This is a three-helix minibinder of 72 residues, modelled against a tetratricopeptide repeat protein from Leptospira. Whether a change helps or hurts binding here is a computer's prediction, as are the structures, and no experiment has checked either.

Target: MTLTHSLFCLLFVPSLLWSEASGFTSLYAEFKKGNYSLVSKQSLQYLNGAEPEKDPRIFFLYVSTEENWSNLKSKVGKEKSPNFRLSPHYWNGIYLFMERALVFGESDLLVEWGKDFQKNGKQSPKYNDALLLYGLGLLDLKNESEAKKIFSEIESNSPSKHILSQLEEIKSVGK
Starting design: MDDDEDLDDADSLRFEVLMALREIVKRNPGPFSPDNIAAAPSSSSPLSPAELWAKLRQLLQRMFEHFYGLDQ

Here is the predicted structure of the unmutated complex.
Amino acid sequence: MTLTHSLFCLLFVPSLLWSEASGFTSLYAEFKKGNYSLVSKQSLQYLNGAEPEKDPRIFFLYVSTEENWSNLKSKVGKEKSPNFRLSPHYWNGIYLFMERALVFGESDLLVEWGKDFQKNGKQSPKYNDALLLYGLGLLDLKNESEAKKIFSEIESNSPSKHILSQLEEIKSVGK
Amino acid sequence: MDDDEDLDDADSLRFEVLMALREIVKRNPGPFSPDNIAAAPSSSSPLSPAELWAKLRQLLQRMFEHFYGLDQ
């Protein structure tokens, strides 16, 4: 073991730099090239690995690139890394999952993850966007009173112009 | 200011793309699988479902680079 430590120290500095470049940085470089299938496969293999502390940025890359909705549903919420839920990158990934749920009419998932996002996702720059999707899920489920509460919360959070525009459109349709 | 406006414009376009995709899925209640949105028939949108999906990823890449500094 002592020889292993000495050899590891002599080779470690360049190996550490190569390892970092092949981790998140390498996957993001492939994402920028449009190699989404490769990114999805390798990010999923990483997320399934045994490491106790995982990089939530790789979770975001996985959700961004997984084209199979059933695969995505089976993986989201199964994360075992204890620090994921503290990271804005995790909640940005959850927002993308909710976008996909919106597209496919999975209103129960919008409400389920919307509740969790409201409680735990405030660190995400997509907080108000996620609450908008949560409110849309509630409307789909005929829960108008709760949807109005969510939209009122969004309005109190100094929402961006695109969100105000969407809230105005929602109100005009409900008339 | 320019970066904030670009990001808000990108988010607005992103939401329009999402709603267009949602409308395609809603109009095709038959054998279309949620797992294969790109194969759905064309809508009244000027872009195909595959092009809409590609646009969504393009807008996401710009937003991600801007907010999270992934090039650093």

The binder lays its first and third helices across the target's helices, while the second makes fewer contacts. On helix 1, binder D11 forms a salt bridge with target K126, R14 pairs with target E99, R22 pairs with target D140, and F15 sits on target L132, L136 and Q166. On helix 3, binder R57 pairs with target E67, while L60, F64 and Y68 cover a greasy, aromatic stretch that includes target Y28, F60 and H89. This is the first working design; each variant below is compared with the working design of its moment.

Take three changes at once. Binder D11 bridges target K126 and rests on H162, with target D129 uncomfortably close; E65, on helix 3, only grazes target Y28 and K32; Y68 stacks on target H89 and hydrogen-bonds N92. Up, down, or flat: binding after D11E + E65R + Y68H? Down, by a wide margin, in the prediction. The modelled complex no longer settles into a trustworthy position, so there are no new contacts to read. One plausible contributor is E65R, which puts a positive charge near target K32, but the three changes can't be separated. The working design stays as it was.

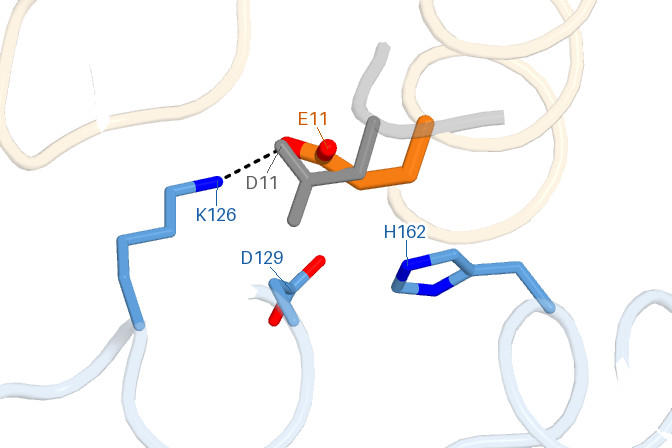
D11E, with the old side chain in gray, the new one in orange and target residues K126, D129 and H162 in blue. In every panel, a dashed line is a polar contact in that particular model; the text follows the consensus of the predictions, so the two can differ.

Now F15, on target L132, L136 and Q166, changes along with V25, which leans on target F104 from the same helix, and E65, still only grazing Y28 and K32. What's F15R + V25L + E65R likely to do to binding? Likely diminish it, and severely, by the model's reckoning. Again no reliable arrangement emerges. Arginine at 15 would bring a charge to target leucines, which probably doesn't help, though E65R is present here too and the blame can't be assigned. None of the three is kept.

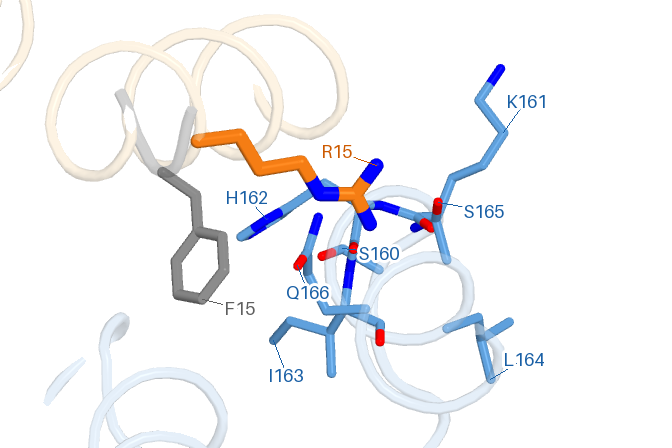
F15R laid onto the earlier design's pose, with target residues S160 to Q166.

Binder I37, on helix 2, packs against target F104. Real talk: is I37L bad news for binding? No, it's neutral news; predicted binding hardly moves. Leucine loses the F104 contact and lightly touches target V103 instead. The two side chains are equally greasy and similar in size, which may be why the swap costs so little. The working design keeps I37.

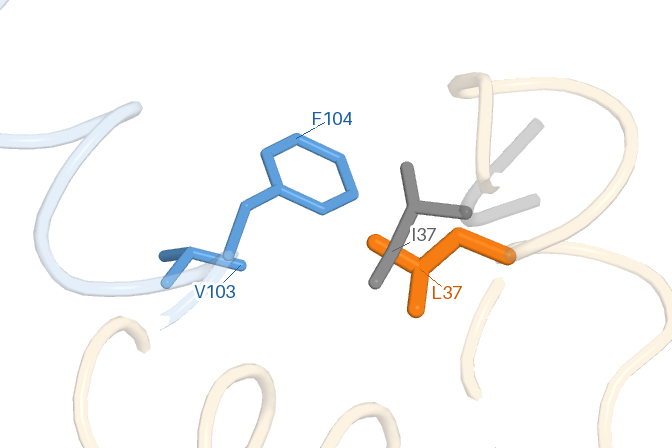
I37L, with target residues V103 and F104.

Binder D35 hydrogen-bonds target S70 and the backbone of W69 and S70, and rests on N68. I37 packs on target F104, and R57 lies on target Y36 and E67, with a salt bridge to E67. Is complex formation with the target favoured or disfavoured by D35E + I37V + R57Y? Disfavoured, the model predicts. The whole pose shifts: E35 has no steady partner, V37 keeps F104, and Y57 now meets target S64 and R100. Binder L60 loses target F60, S64 and L96. Losing the positive charge opposite E67 may contribute, but three changes and a moved pose leave that open. All three are dropped.

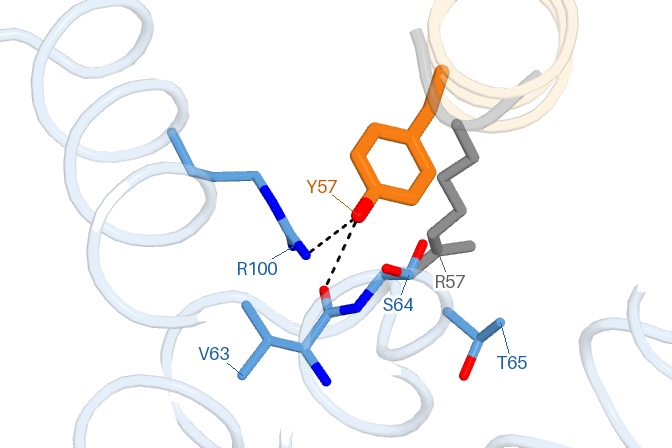
R57Y, with the old binder laid onto the new pose and target residues V63, S64, T65 and R100.

At the end of helix 3, binder D71 forms a salt bridge with target K32. Would you be able to tell me whether D71E damages the interface between this binder and the target? No, binding likely holds, as far as the model can tell. Glutamate keeps the negative charge but loses the bridge, brushing target H89 instead. That suggests the D71 salt bridge contributes little to the prediction. D71 remains.

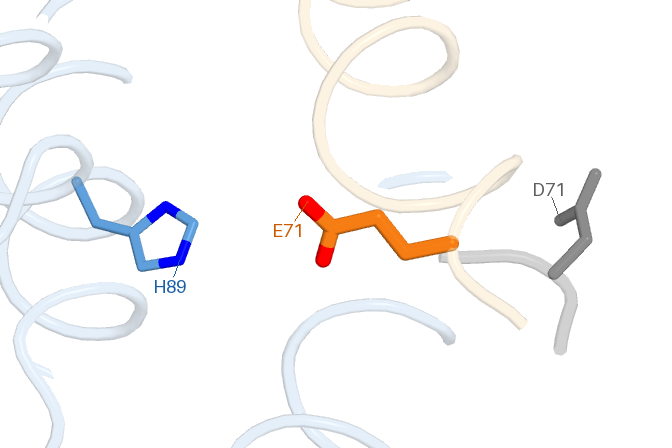
D71E, with the old binder laid onto the new pose and target residue H89.

Three helix 3 positions change together: R57, paired with target E67 and lying on Y36; F64, on target Y28, F60 and L61; and Y68, on H89 with a hydrogen bond to N92. If we introduced R57K + F64I + Y68W, should we expect the binder to improve? No, expect no meaningful change. K57 preserves both the salt bridge and the Y36 contact. I64 covers target Y28, F31 and F60, while W68 spreads over F24, Y28, R57 and H89, even as binder L70 loses F24 and Y28. Charge and greasiness are largely conserved, which fits a level prediction. The working design is unchanged.

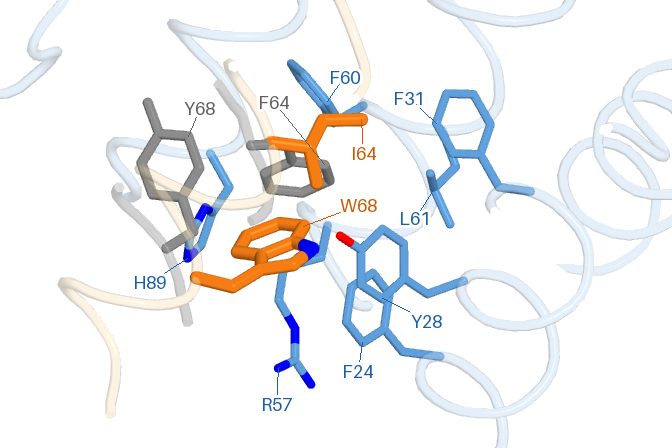
Y68W and F64I, with target residues F24, Y28, F31, R57, F60, L61 and H89.

Back to F15, resting on target L132, L136 and Q166, this time changed alone. Up, down, or flat: binding after F15Y? Flat, according to the prediction. Tyrosine still covers L136 and Q166 but lets go of L132. It remains a large aromatic ring, so the added hydroxyl seems tolerable here. F15 stays in place.

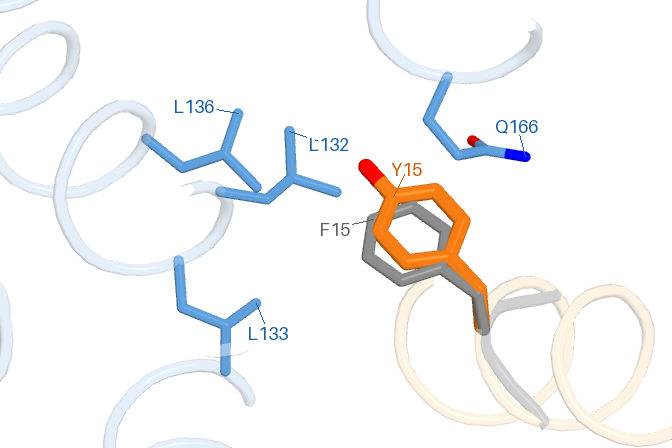
F15Y, with target residues L132, L133, L136 and Q166.

R57 also gets a solo test; it lies on target Y36 and E67 and forms a salt bridge with E67. What's R57W likely to do to binding? Likely diminish it, plainly though not drastically. Tryptophan packs on Y36, T65 and E67, so it has company, but it can't pair with E67's charge. That loss is the likeliest reason, since lysine, which keeps the charge, sat in a variant predicted to hold steady. R57 stays.

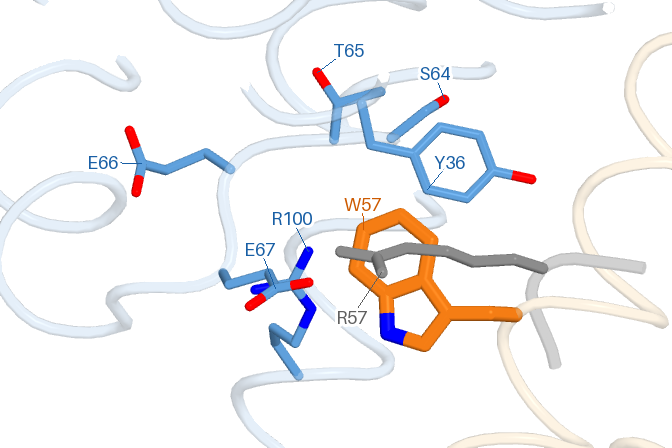
R57W, with target residues Y36, S64, T65, E66, E67 and R100.

Next, S12 on helix 1 barely reaches target H162, D35 holds its hydrogen bonds around target W69 and S70, and F64 covers Y28, F60 and L61. Real talk: is S12A + D35G + F64V bad news for binding? No, good news: predicted binding rises. A12 now packs on H162, G35 gives up its target contacts, and V64 sits on Y28, F31 and F60. Binder Q61 gains hydrogen bonds to target Y36 and the backbone of F31. A slimmer residue at 64 may fit better, but no single change can claim the gain. All three carry forward into the new working design.

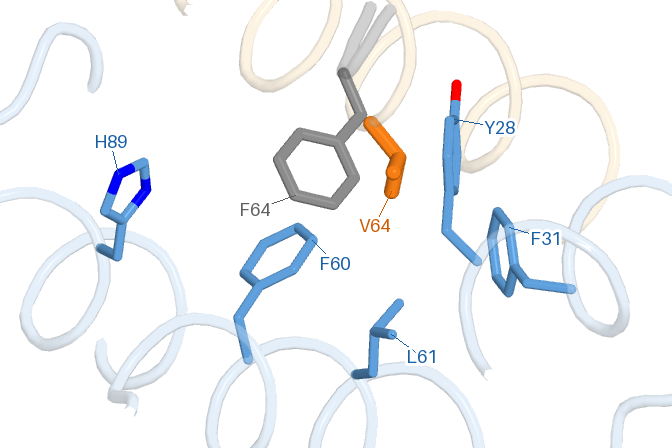
F64V, with target residues Y28, F31, F60, L61 and H89.

In this design, binder R22 bridges target D140 and packs on L102 and V103, R57 bridges E67, and Y68 now sits on F24 and Y28. Is complex formation with the target favoured or disfavoured by R22A + R57K + Y68H? Disfavoured, strongly, in the model. A22 keeps only V103, K57 retains its salt bridge, and H68 keeps only Y28. Binder D8 also loses its hydrogen bonds to target K161 and H162. With K57 still paired, the lost R22 bridge and the more polar residue at 68 are the likelier suspects, but they aren't separated. The working design stands.

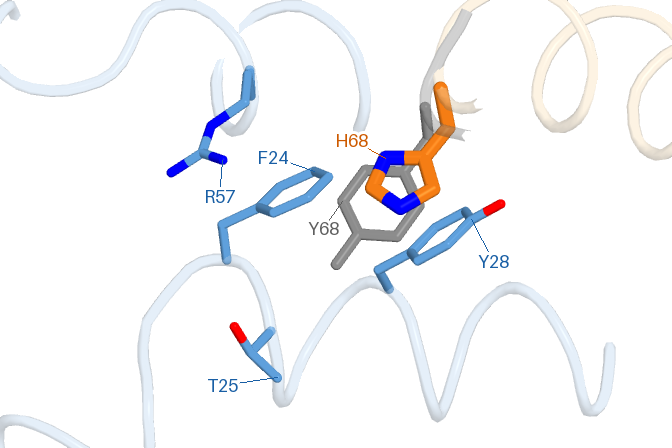
Y68H, with target residues F24, T25, Y28 and R57.

R22 changes again, with the same contacts as before, joined by loop residue F32, on target F104, and Q61, which packs on target F31 and hydrogen-bonds Y36 and the F31 backbone. Would you be able to tell me whether R22V + F32L + Q61Y damages the interface between this binder and the target? Yes, binding likely suffers, and heavily. V22 touches only L102, L32 keeps F104, and Y61 packs on F31 and K32 without the hydrogen bonds. The missing charge opposite D140 may matter, as may Q61's lost polar contacts. Nothing is adopted.

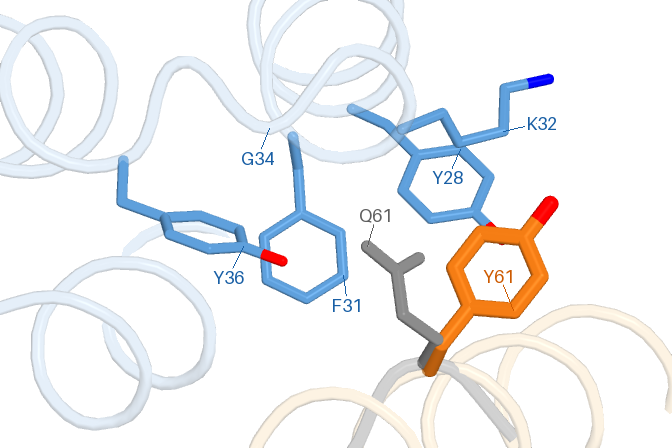
Q61Y, with target residues Y28, F31, K32, G34 and Y36.

One change now: binder L60, in helix 3, packs on target F31, S64 and L96. If we introduced L60T, should we expect the binder to improve? Yes, improvement expected, and the credit belongs to this change alone. T60 touches only S64, yet nearby contacts rearrange: Q61 hydrogen-bonds the backbone of target K32 rather than F31, E65 packs on Y28, and Y68 hydrogen-bonds the backbone of target R57. A smaller, more polar side chain may simply suit S64 better. L60T joins the working design.

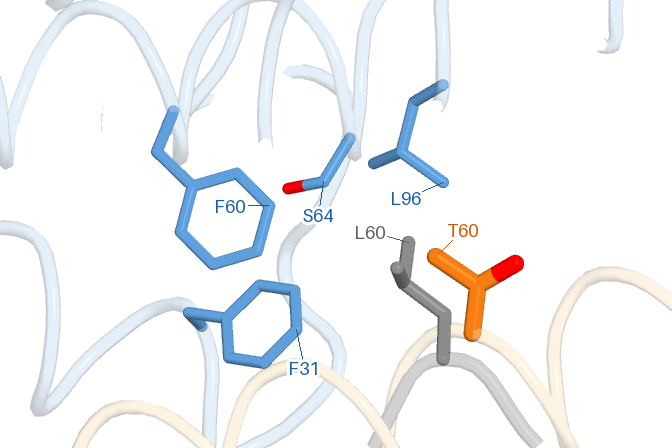
L60T, with target residues F31, F60, S64 and L96.

Binder F32, in the loop after helix 1, packs on target F104. Up, down, or flat: binding after F32M? Flat, the model suggests. Methionine packs on F104 just as phenylalanine did, and both are large and greasy, so an even result makes sense. F32 is retained.

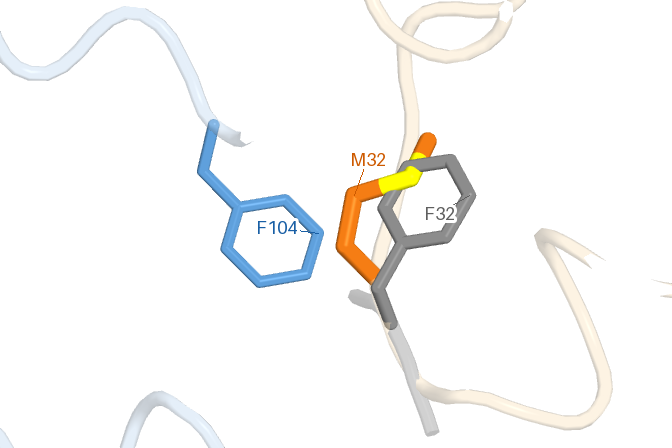
F32M, with target residue F104.

Here D11 bridges target K126 and packs on H162, F15 covers L132, L136 and Q166, and F67, on helix 3, packs on target F60, N92, P125 and K126. What's D11S + F15Y + F67W likely to do to binding? Likely diminish it. S11 swaps the salt bridge for a hydrogen bond to K126, while Y15 and W67 keep every contact of the residues they replace. These contacts don't explain the decline; a bulkier ring at 67 might strain the fit, but that is a guess. The working design doesn't change.

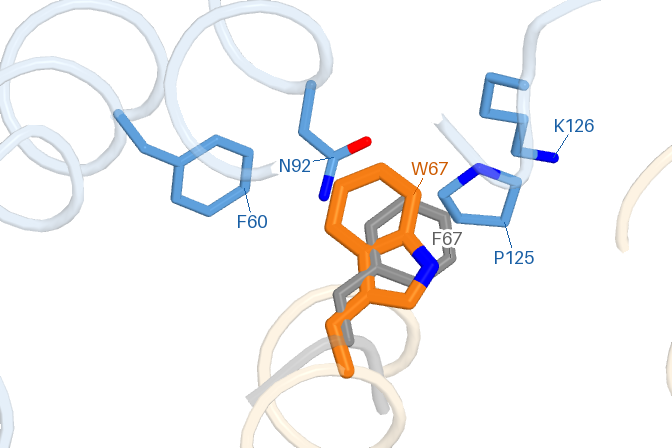
F67W, with target residues F60, N92, P125 and K126.

D11, between target K126 and H162 and near the like-charged D129, now changes by itself. Real talk: is D11S bad news for binding? No, it's neutral news, at least in the prediction. S11 hydrogen-bonds K126 and still packs on H162, and binder D8 picks up H162 too. Losing the bridge may be offset by removing the repulsion from D129. D11 is kept.

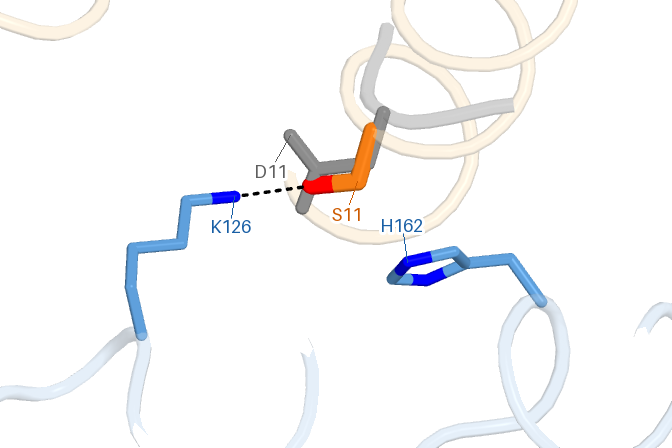
D11S, with target residues K126 and H162.

D11S returns with two companions: F32, on target F104, and F67, on F60, N92, P125 and K126. Is complex formation with the target favoured or disfavoured by D11S + F32R + F67W? Disfavoured, in the model's view. S11 behaves as before; R32 packs on W69 and F104 and hydrogen-bonds the F104 backbone; W67 loses F60. Since D11S alone came out even, suspicion falls on F67W, F32R or both, and F67W has now appeared in two predicted declines. None of these changes is kept.

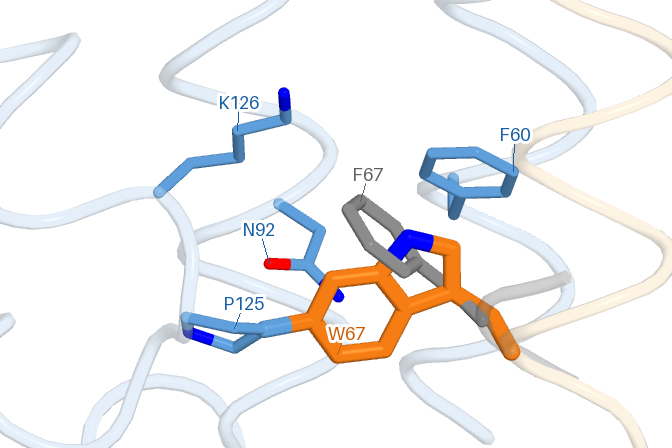
F67W, with target residues F60, N92, P125 and K126.

Binder Q58, on helix 3, has no steady contact with the target. Would you be able to tell me whether Q58D damages the interface between this binder and the target? No, binding likely holds. D58 finds no partner either, so the new negative charge has little nearby to help or harm. Q58 stays.

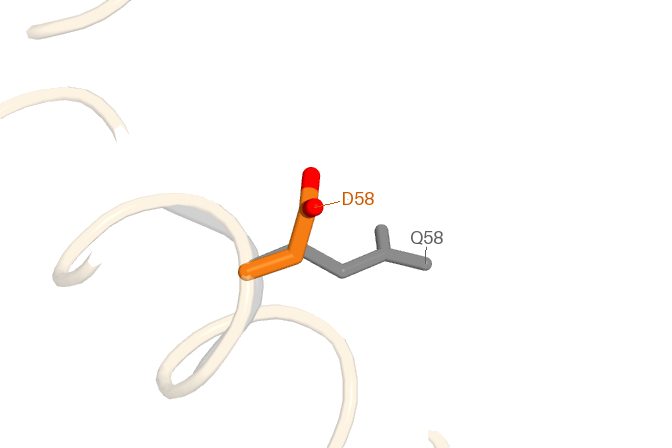
Q58D, with no target residue close enough to be drawn.

Finally, F15 covers target L132, L136 and Q166, V25 leans on F104, and Y68 now touches F24, Y28, R57, F60, L61 and H89, with a hydrogen bond to the R57 backbone. If we introduced F15N + V25Y + Y68I, should we expect the binder to improve? No, expect no meaningful change. N15 barely touches Q166, Y25 adds V103 to F104, and I68 keeps F24, Y28 and F60. Y25's extra contact may offset losses elsewhere, but the three effects can't be told apart. The working design is left as it is.

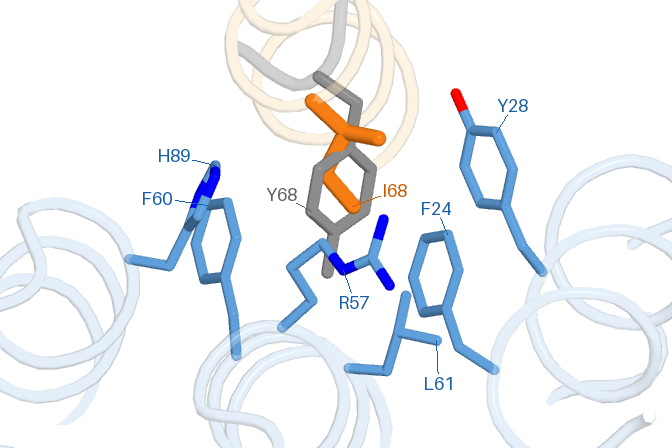
Y68I, with target residues F24, Y28, R57, F60, L61 and H89.

The best design is therefore the start plus S12A, D35G, F64V and L60T, predicted to bind far better than the starting design.

Final design: MDDDEDLDDADALRFEVLMALREIVKRNPGPFSPGNIAAAPSSSSPLSPAELWAKLRQLTQRMVEHFYGLDQ

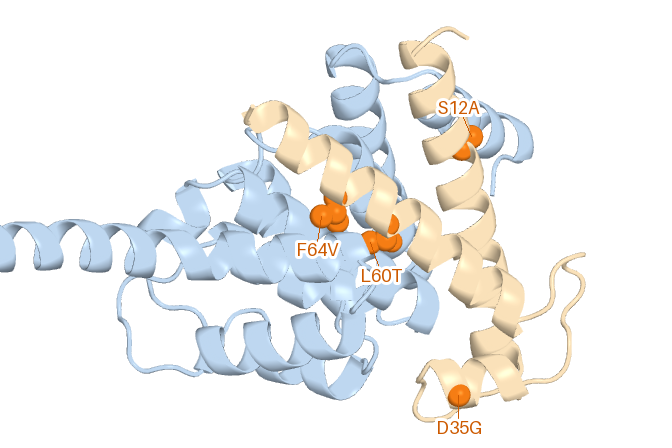
The whole final complex, with the target in pale blue, the binder in pale orange, and the side chains that differ from the start as orange spheres.

What does this target want from a binder? The predictions favor a positive charge at 57, facing target E67: lysine appears tolerable, while tryptophan alone is predicted to hurt. Arginine at 22, opposite target D140, looks worth keeping, since both variants that lost it fell sharply, though always in company. At 60, small and polar beats leucine, the clearest single gain. At 64, valine belongs to an improved trio, so its own share is unknown.

Phenylalanine at 67 is the safer choice; tryptophan appears only in declining groups. At 68, tyrosine serves well, and tryptophan or isoleucine appeared in level groups; histidine is best avoided, as both groups containing it fell far. Position 15 accepts tyrosine, and even asparagine in one mixed variant, but arginine there is a risk. Position 32 takes phenylalanine or methionine against target F104. Position 11 works with aspartate or serine near K126. Avoid arginine at 65, close to target K32, where both groups that tried it collapsed, with the cause still unproven.